Mutational analysis of a nanobody against a halobacterial blue copper protein

A protein surface that mixes many charged groups with small nonpolar patches poses a chemical problem. Its polar groups are already well satisfied by water, and a binder must repay the cost of displacing that water while also fitting the local shape. The target here was a blue (type 1) copper domain-containing protein from Halobacteria, and the binder was a 121-residue nanobody. All structures and changes in binding described here were computed, and none was measured.

Target sequence: MVETRRSFLRAAGVTALAATAGCITDAAETPEFLTDGPSYDGWFENTSNFTGTLDYTGRGQVEVEVGVPGNGGHFGFGPAAIKVSPRTVVRWVWTGKGGSHDVVAVDGSFESDYHHQPGASFTHQFDEQGVHRYVCEAHAEKGMRGAVVVGH

Starting nanobody: QVQLVESGGGLVQAGDSLRLSCAASGLTFSDYKMGWFRQAPGREREFVASINPSGGRKYGTDSVKGRFAISRDNAKNTMYLQMNSLKPEDTAVYYCAAWVISSSGGVIYYWGQGTQVTVSS

Folding the sequences together gives this model.
Amino acid sequence: MVETRRSFLRAAGVTALAATAGCITDAAETPEFLTDGPSYDGWFENTSNFTGTLDYTGRGQVEVEVGVPGNGGHFGFGPAAIKVSPRTVVRWVWTGKGGSHDVVAVDGSFESDYHHQPGASFTHQFDEQGVHRYVCEAHAEKGMRGAVVVGH
Amino acid sequence: QVQLVESGGGLVQAGDSLRLSCAASGLTFSDYKMGWFRQAPGREREFVASINPSGGRKYGTDSVKGRFAISRDNAKNTMYLQMNSLKPEDTAVYYCAAWVISSSGGVIYYWGQGTQVTVSS
Repeated sequence: MVETRRSFLRAAGVTALAATAGCITDAAETPEFLTDGPSYDGWFENTSNFTGTLDYTGRGQVEVEVGVPGNGGHFGFGPAAIKVSPRTVVRWVWTGKGGSHDVVAVDGSFESDYHHQPGASFTHQFDEQGVHRYVCEAHAEKGMRGAVVVGH
Repeated sequence: QVQLVESGGGLVQAGDSLRLSCAASGLTFSDYKMGWFRQAPGREREFVASINPSGGRKYGTDSVKGRFAISRDNAKNTMYLQMNSLKPEDTAVYYCAAWVISSSGGVIYYWGQGTQVTVSS
């Protein structure tokens, strides 16, 4: 009864099929790390939440959280590094943690406003192949850095 | 050689105002984003406010929003922080910063020496 219902809800919650918001088919699967990811030439050397490059190729939209644990606080992009196909839209979504953050490309191709509220967002569509490095300008000194690799 | 020199700090009482200035030399001032950071005793340096090169885009963190106003005068190579309704928790060393994101992949910061602001109750 109550235990069974709770156990069923945990199991159903695990399979939640809310994750099957699977009408968003390109978000259905856990991405894998690249085995041959870029070295980034030391870009992430002080970025404690960098663990490798996640392969999101073949998706129309990918989300990156702004203000995840890392670098001595909530000063990380989560994931720090992703690979996407050309024409992919990346949506940065603020967690509301770590104070105010922005998302600014090193090459000047995109720049968000600063946000601090959970659920704030910023989008950019990537077309040009290559490695697109970006920072939070307020927290780059602490290691708040990201990269989007665009390719096939 | 780039130099940033802060001024206008001091000892004031809660509710008072101060205006900080940051005079810059050795750079093309209008090419740089500028901002203020602060460090209270025993705490890490924290971001306070920023302003883009043209001065048209400004930001202040929640703890100072509505009380502090950042501005810049590119003709005078000077950035300002108008601090109103000061509180004891605003007590810190205030640092001026200028930065660019380099084409070679880094963020290059220049820092001032800092100016003390002390707010007594």

Residues were numbered sequentially along each chain, without an antibody numbering scheme. Each round introduced mutations into the baseline, the best design up to that point, and was judged against it. The first baseline was the starting nanobody, which could not be placed reliably on the target.

Round 1 combined S50P and Y59Q in CDR2 with I101V in CDR3, and the predicted outcome was essentially no change in affinity. The mutations stiffened the backbone, exchanged an aromatic ring for an amide and shortened a nonpolar side chain. The variant was as uncertainly placed as its parent, so there were no contacts to compare, and the baseline stayed.

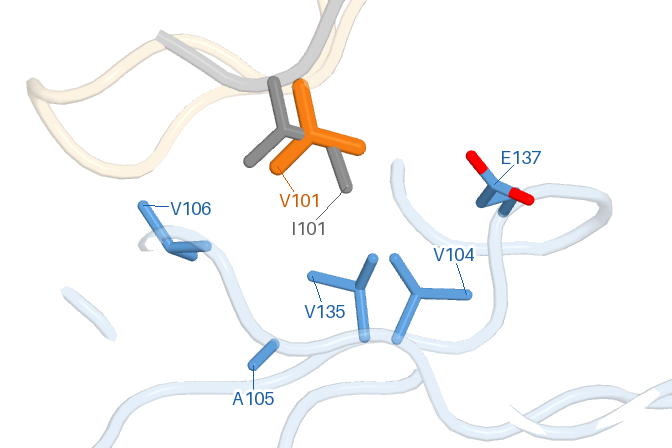
The I101V mutation near target V104, V106 and E137, with the old side chain in gray, the new one in orange and target residues in blue. In every panel, a dashed line is a polar contact in that particular model; some don't hold up in repeat predictions, and the text doesn't count them.

In round 2, for K33Y in CDR1, R57N in CDR2 and G105W in CDR3, the computed binding verdict was unfavorable. The set removed positive charge and added aromatic bulk. Neither design had a dependable pose, so contacts could not account for the decline, and the mutations were dropped.

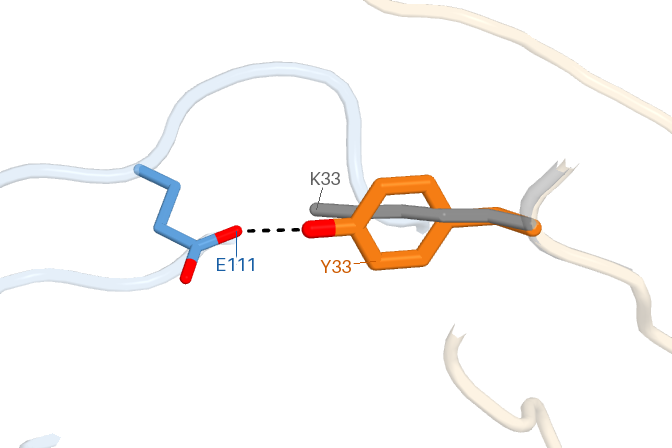
The K33Y mutation beside target E111, with the old binder laid onto the new pose.

In round 3, the Y59E, I101P and S102R variant's predicted affinity for the target decreased. It placed a carboxylate in CDR2 and a proline and an arginine side by side in CDR3. Again no clear binding mode emerged to explain the result, and the starting design remained the baseline.

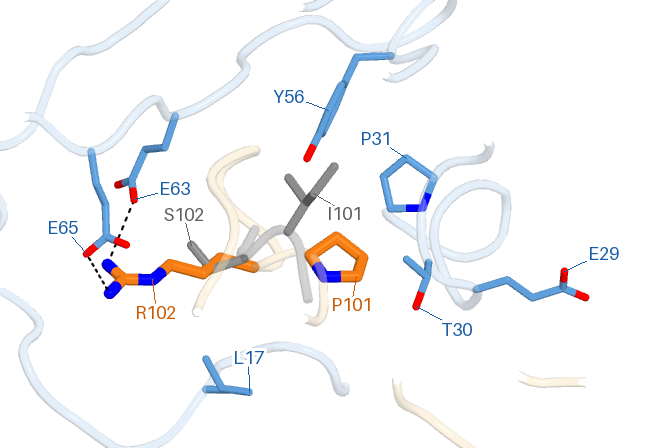
The I101P and S102R mutations with target residues including E29, Y56, E63 and E65, the old binder laid onto the new pose.

Round 4, P53E in CDR2 with S104R and G105S in CDR3, was a large predicted gain for binding. The nanobody now had a defined pose, yet its E53 and R104 made no persistent contact, and its S105 only grazed target W43. Exchanging a proline and a glycine alters which backbone shapes are accessible, so the benefit may have come through loop conformation, although no single mutation could be credited.

This variant became the baseline. Its interface relied on residues already present: binder K33 and R57 paired with target carboxylates, binder Y59 and I101 made nonpolar contacts, and binder W99 and Y109 hydrogen-bonded to target E137.

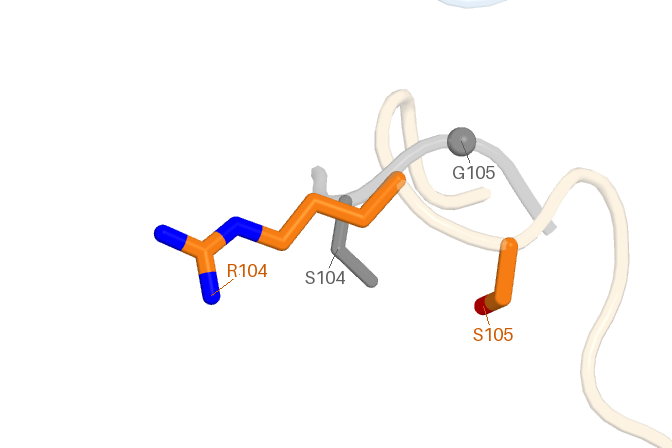
The G105S and S104R mutations, with the old binder laid onto the new pose and no target residue close enough to be drawn.

Round 5 tested Y109D in CDR3, and the predicted outcome was a large loss of affinity. The tyrosine had hydrogen-bonded to the backbone of target E137 and rested against target E141. With aspartate, the pose became uncertain. A short, negative side chain probably could not make the same reach and would be repelled by those glutamates. The tyrosine was kept.

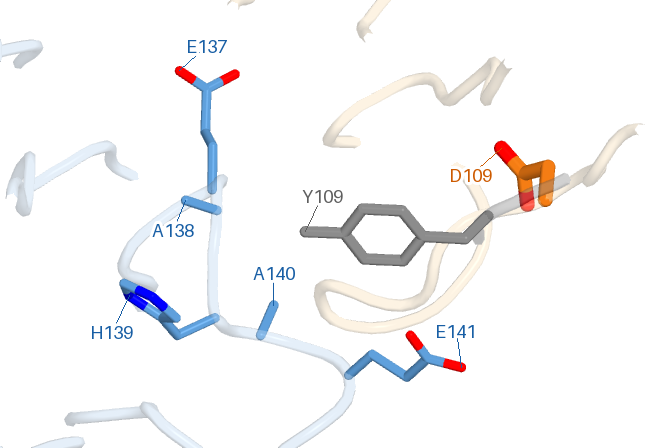
The Y109D mutation near target E137, A140 and E141.

For W99Y in CDR3, in round 6, the computed verdict was unfavorable. The tryptophan had both lain against target E137 and hydrogen-bonded to it, whereas tyrosine kept only the packing. Elsewhere, binder W111 lost its hydrogen bond and packing with target E141, while binder R57 gained packing against target E111. The indole NH appeared to be positioned in a way that the tyrosine hydroxyl could not reproduce, and W99 was retained.

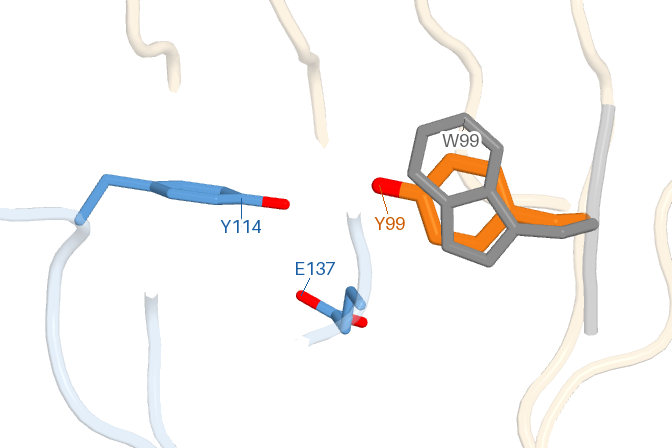
The W99Y mutation near target Y114 and E137.

In round 7, the K33Y, E53P and R57A variant's modelled affinity decreased. Binder K33 had formed salt bridges with target E111 and E137, and tyrosine kept only the packing against E137. Binder R57 had paired with target E111 and D113, which alanine could not do. Position 53 made no lasting contact with either residue in place. Binder K58 picked up salt bridges to target D102 and E111 and a hydrogen bond to the backbone of target S112, but binder Y59 lost its hold on target S100 and Y114. The new contacts apparently did not make up for the combined changes, and the baseline stood.

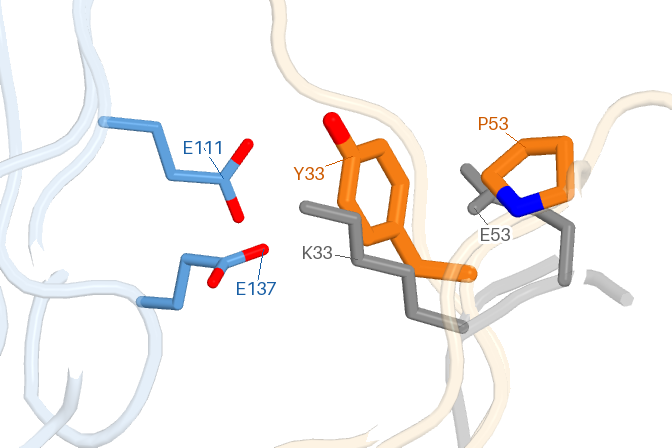
The K33Y and E53P mutations, with target E111 and E137.

Round 8, Y59W in CDR2, was a large predicted loss for binding. The tyrosine had hydrogen-bonded to target S100 and packed against S100 and Y114. The tryptophan variant could not be placed reliably and was discarded. Because this mutation stood alone, it suggested that aromatic character was not enough here, and that the size of the phenol ring or its hydroxyl mattered.

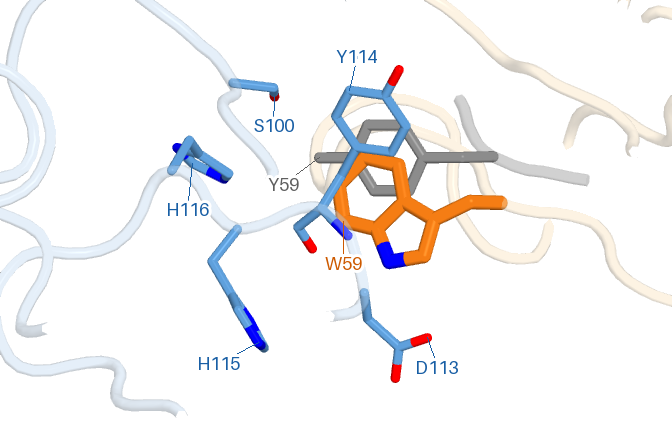
The Y59W mutation near target S100, Y114 and H116.

Round 9 introduced S105Y in CDR3, with little or no predicted change in affinity. The serine had only brushed target W43, and the tyrosine found no stable partner. In this pose the position seemed to have room for a large ring but nothing to offer it. The baseline kept serine.

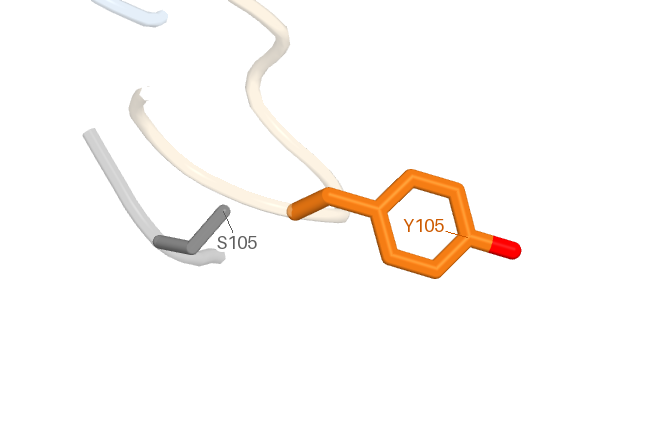
The S105Y mutation, with the old binder laid onto the new pose and no target residue near enough to be drawn.

In round 10, for K33F with I101L and S103L, the modelled verdict was strongly unfavorable. Binder I101 had nestled against target V104, V106 and E137, and binder S103 had lightly touched target V106 and R133. The variant had no dependable pose. Phenylalanine could not form the salt bridges of K33, and leucine branches differently from isoleucine, but these effects could not be separated. None of the mutations was kept.

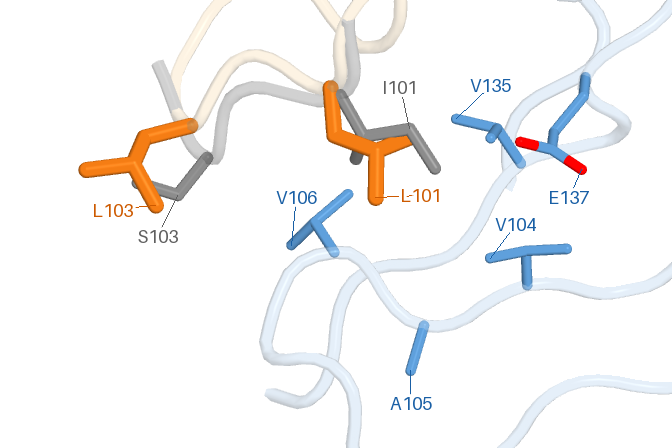
The I101L and S103L mutations near target V104, V106 and E137, with the variant laid onto the earlier design's pose.

In round 11, the predicted affinity of the variant carrying D31N and K33Y in CDR1 and G106N in CDR3 decreased sharply. Binder D31 had made no regular contact, and binder G106 had only skimmed target W43 and R145. The pose again became uncertain. Losing the charge of K33 was one plausible cause and losing the flexibility of glycine another, and the baseline was unchanged.

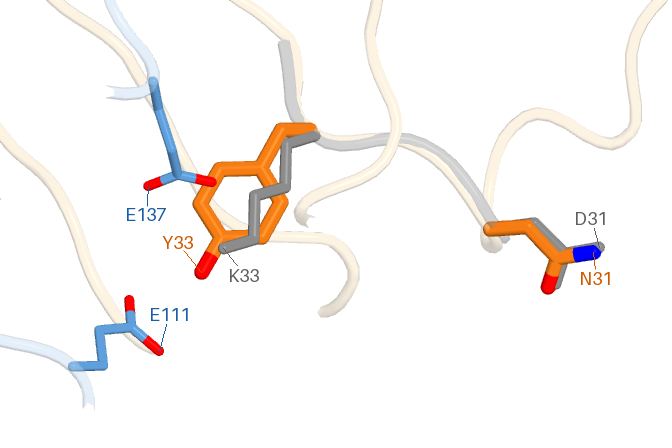
The K33Y and D31N mutations with target E111 and E137, the variant laid onto the earlier design's pose.

Round 12, I108H in CDR3, was a large computed gain for binding. Neither isoleucine nor histidine made lasting contact with the target, and the only addition was packing of the neighboring binder Y109 against target A140. Histidine may have helped the loop settle, but the contacts did not explain a gain of this size. The variant became the baseline.

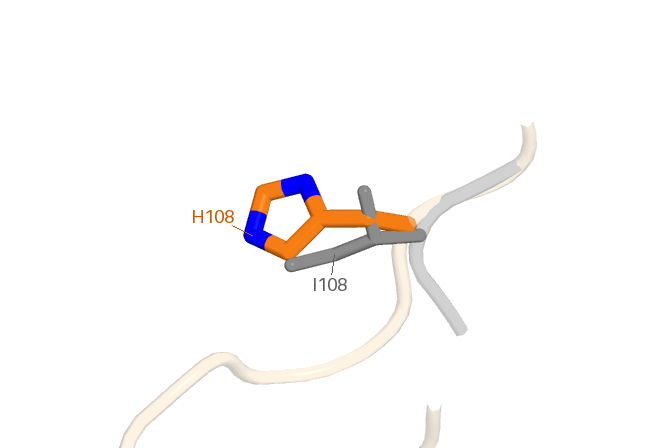
The I108H mutation, with the old binder laid onto the new pose and no target residue within drawing distance.

Round 13 combined Y59L, S102E and S103G, and the predicted outcome was a large loss of affinity. In the baseline, binder Y59 still engaged target S100 and Y114, binder S102 grazed target V106, and binder S103 formed a backbone-to-backbone hydrogen bond with that valine. The variant had no trustworthy pose and was set aside. Leucine lacked the hydroxyl, glutamate brought negative charge toward an acidic surface, and glycine could have loosened the loop, so any of them may have contributed.

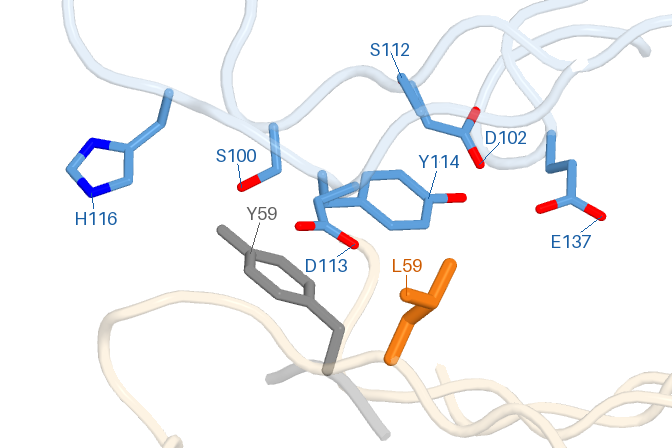
The Y59L mutation among target residues including S100, D102, Y114 and H116.

In round 14, for Y59R, S102D and Y110F, the computed verdict was strongly unfavorable. The pose shifted, and binder R59 gave up the tyrosine's bond to target S100. It instead formed salt bridges with target D102, E111 and E137, packed against E111 and Y114, and hydrogen-bonded to the backbone of S112. Binder D102 only grazed target W43 and V106, and position 110 remained out of steady contact.

Binder T61 gained a hydrogen bond to target S100, and binder R57 gained packing on target E111. However, binder K33 lost its salt bridge to target E111 and its packing on E137, and binder Y109 left target A140. Attractive new charge pairs thus did not guarantee a better design, and the baseline stayed.

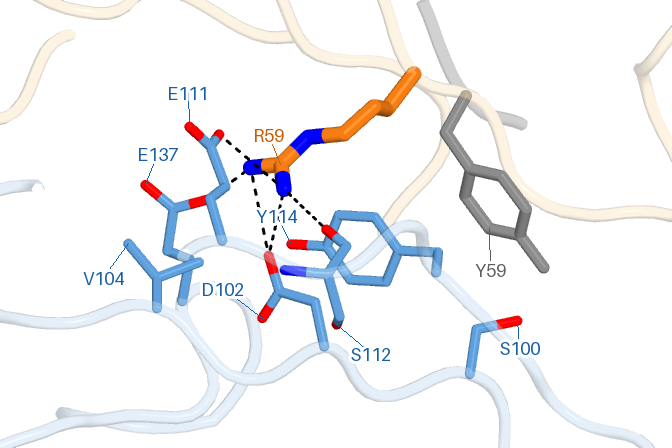
The Y59R mutation near target D102, E111, Y114 and E137.

In round 15, the S50R, Y59H and S103I variant's predicted affinity decreased greatly. Binder S50 had made only slight contact with target Y114, so arginine may have been too large there. Histidine could not match the reach of tyrosine toward target S100, and isoleucine may have disturbed the backbone pairing with target V106. Without a reliable pose these remained conjectures, and the mutations were not kept.

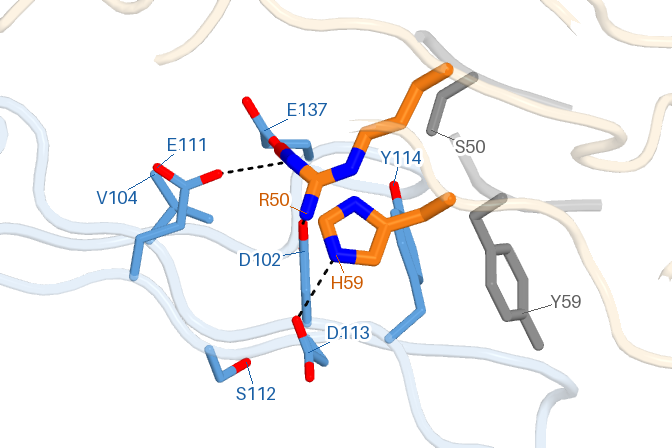
The S50R and Y59H mutations near target D102, E111, Y114 and E137.

Round 16, R57T with S102T and Y109R, was a predicted gain for binding. Binder R109 preserved the tyrosine's hydrogen bond to the backbone of target E137 and its packing against E141. It lost the contact with target A140 but added a salt bridge to E141. A long, positive donor plausibly suited this spot where the short, negative aspartate had not, although the gain belonged to the whole set.

Binder T102 touched target W43 and V106 only lightly, and binder T57 gave up the arginine's salt bridges to target E111 and D113. The pose shifted, with binder K33 releasing target E111 and E137 while binder K58 paired with target D102 and E111. This variant became the baseline.

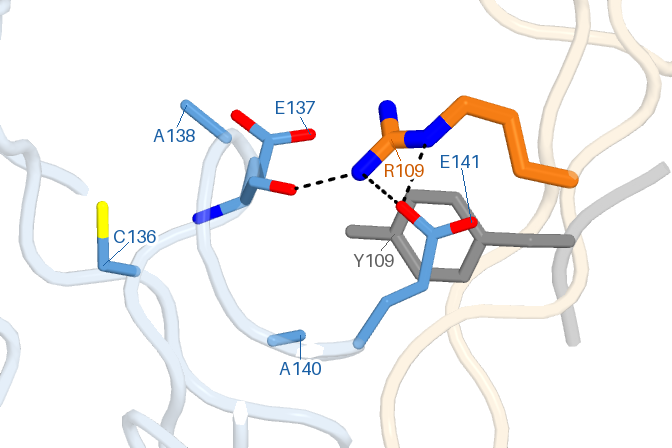
The Y109R mutation near target E137, A138, A140 and E141.

The round 16 design was the best overall, with a confidently modelled interface and far better predicted binding than the start. It carried P53E, R57T, S102T, S104R, G105S, I108H and Y109R.

Final nanobody: QVQLVESGGGLVQAGDSLRLSCAASGLTFSDYKMGWFRQAPGREREFVASINESGGTKYGTDSVKGRFAISRDNAKNTMYLQMNSLKPEDTAVYYCAAWVITSRSGVHRYWGQGTQVTVSS

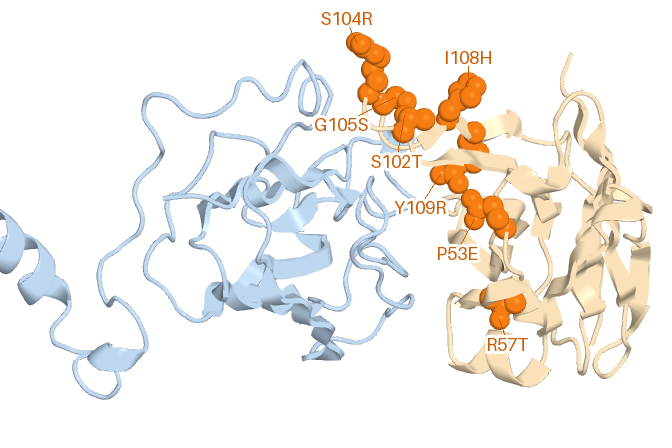
The final complex, with the target in pale blue, the binder in pale orange and side chains that differ from the start as orange spheres.

The predictions favored long, positive side chains placed precisely against the target's carboxylates. In the final model, binder K58 paired with target D102, E111 and E137, and binder R109 with target E141. Binder W99 supplied an indole hydrogen bond to target E137, and binder I101 a branched nonpolar surface against target V104 and V106. Around this core, binder V107 packed on target A140, and the backbones of binder G60 and S105 bonded to target S100 and R145, respectively. The framework also contributed, with binder F37, F47 and T61 resting on target A138, Y114 and H116, and binder E44 pairing with target K142.

The predictions also favored histidine at binder position 108, despite its lack of direct contact, and disfavored aspartate at 109 and tyrosine at 99. Binder Y59 and K33 appeared safest left alone, although neither was among the final contacts. Every replacement of Y59 after a pose emerged belonged to a much poorer design, and aromatic residues at 33, always tested with other mutations, accompanied predicted losses. Positive charge appeared useful only where it fitted the pose as a whole.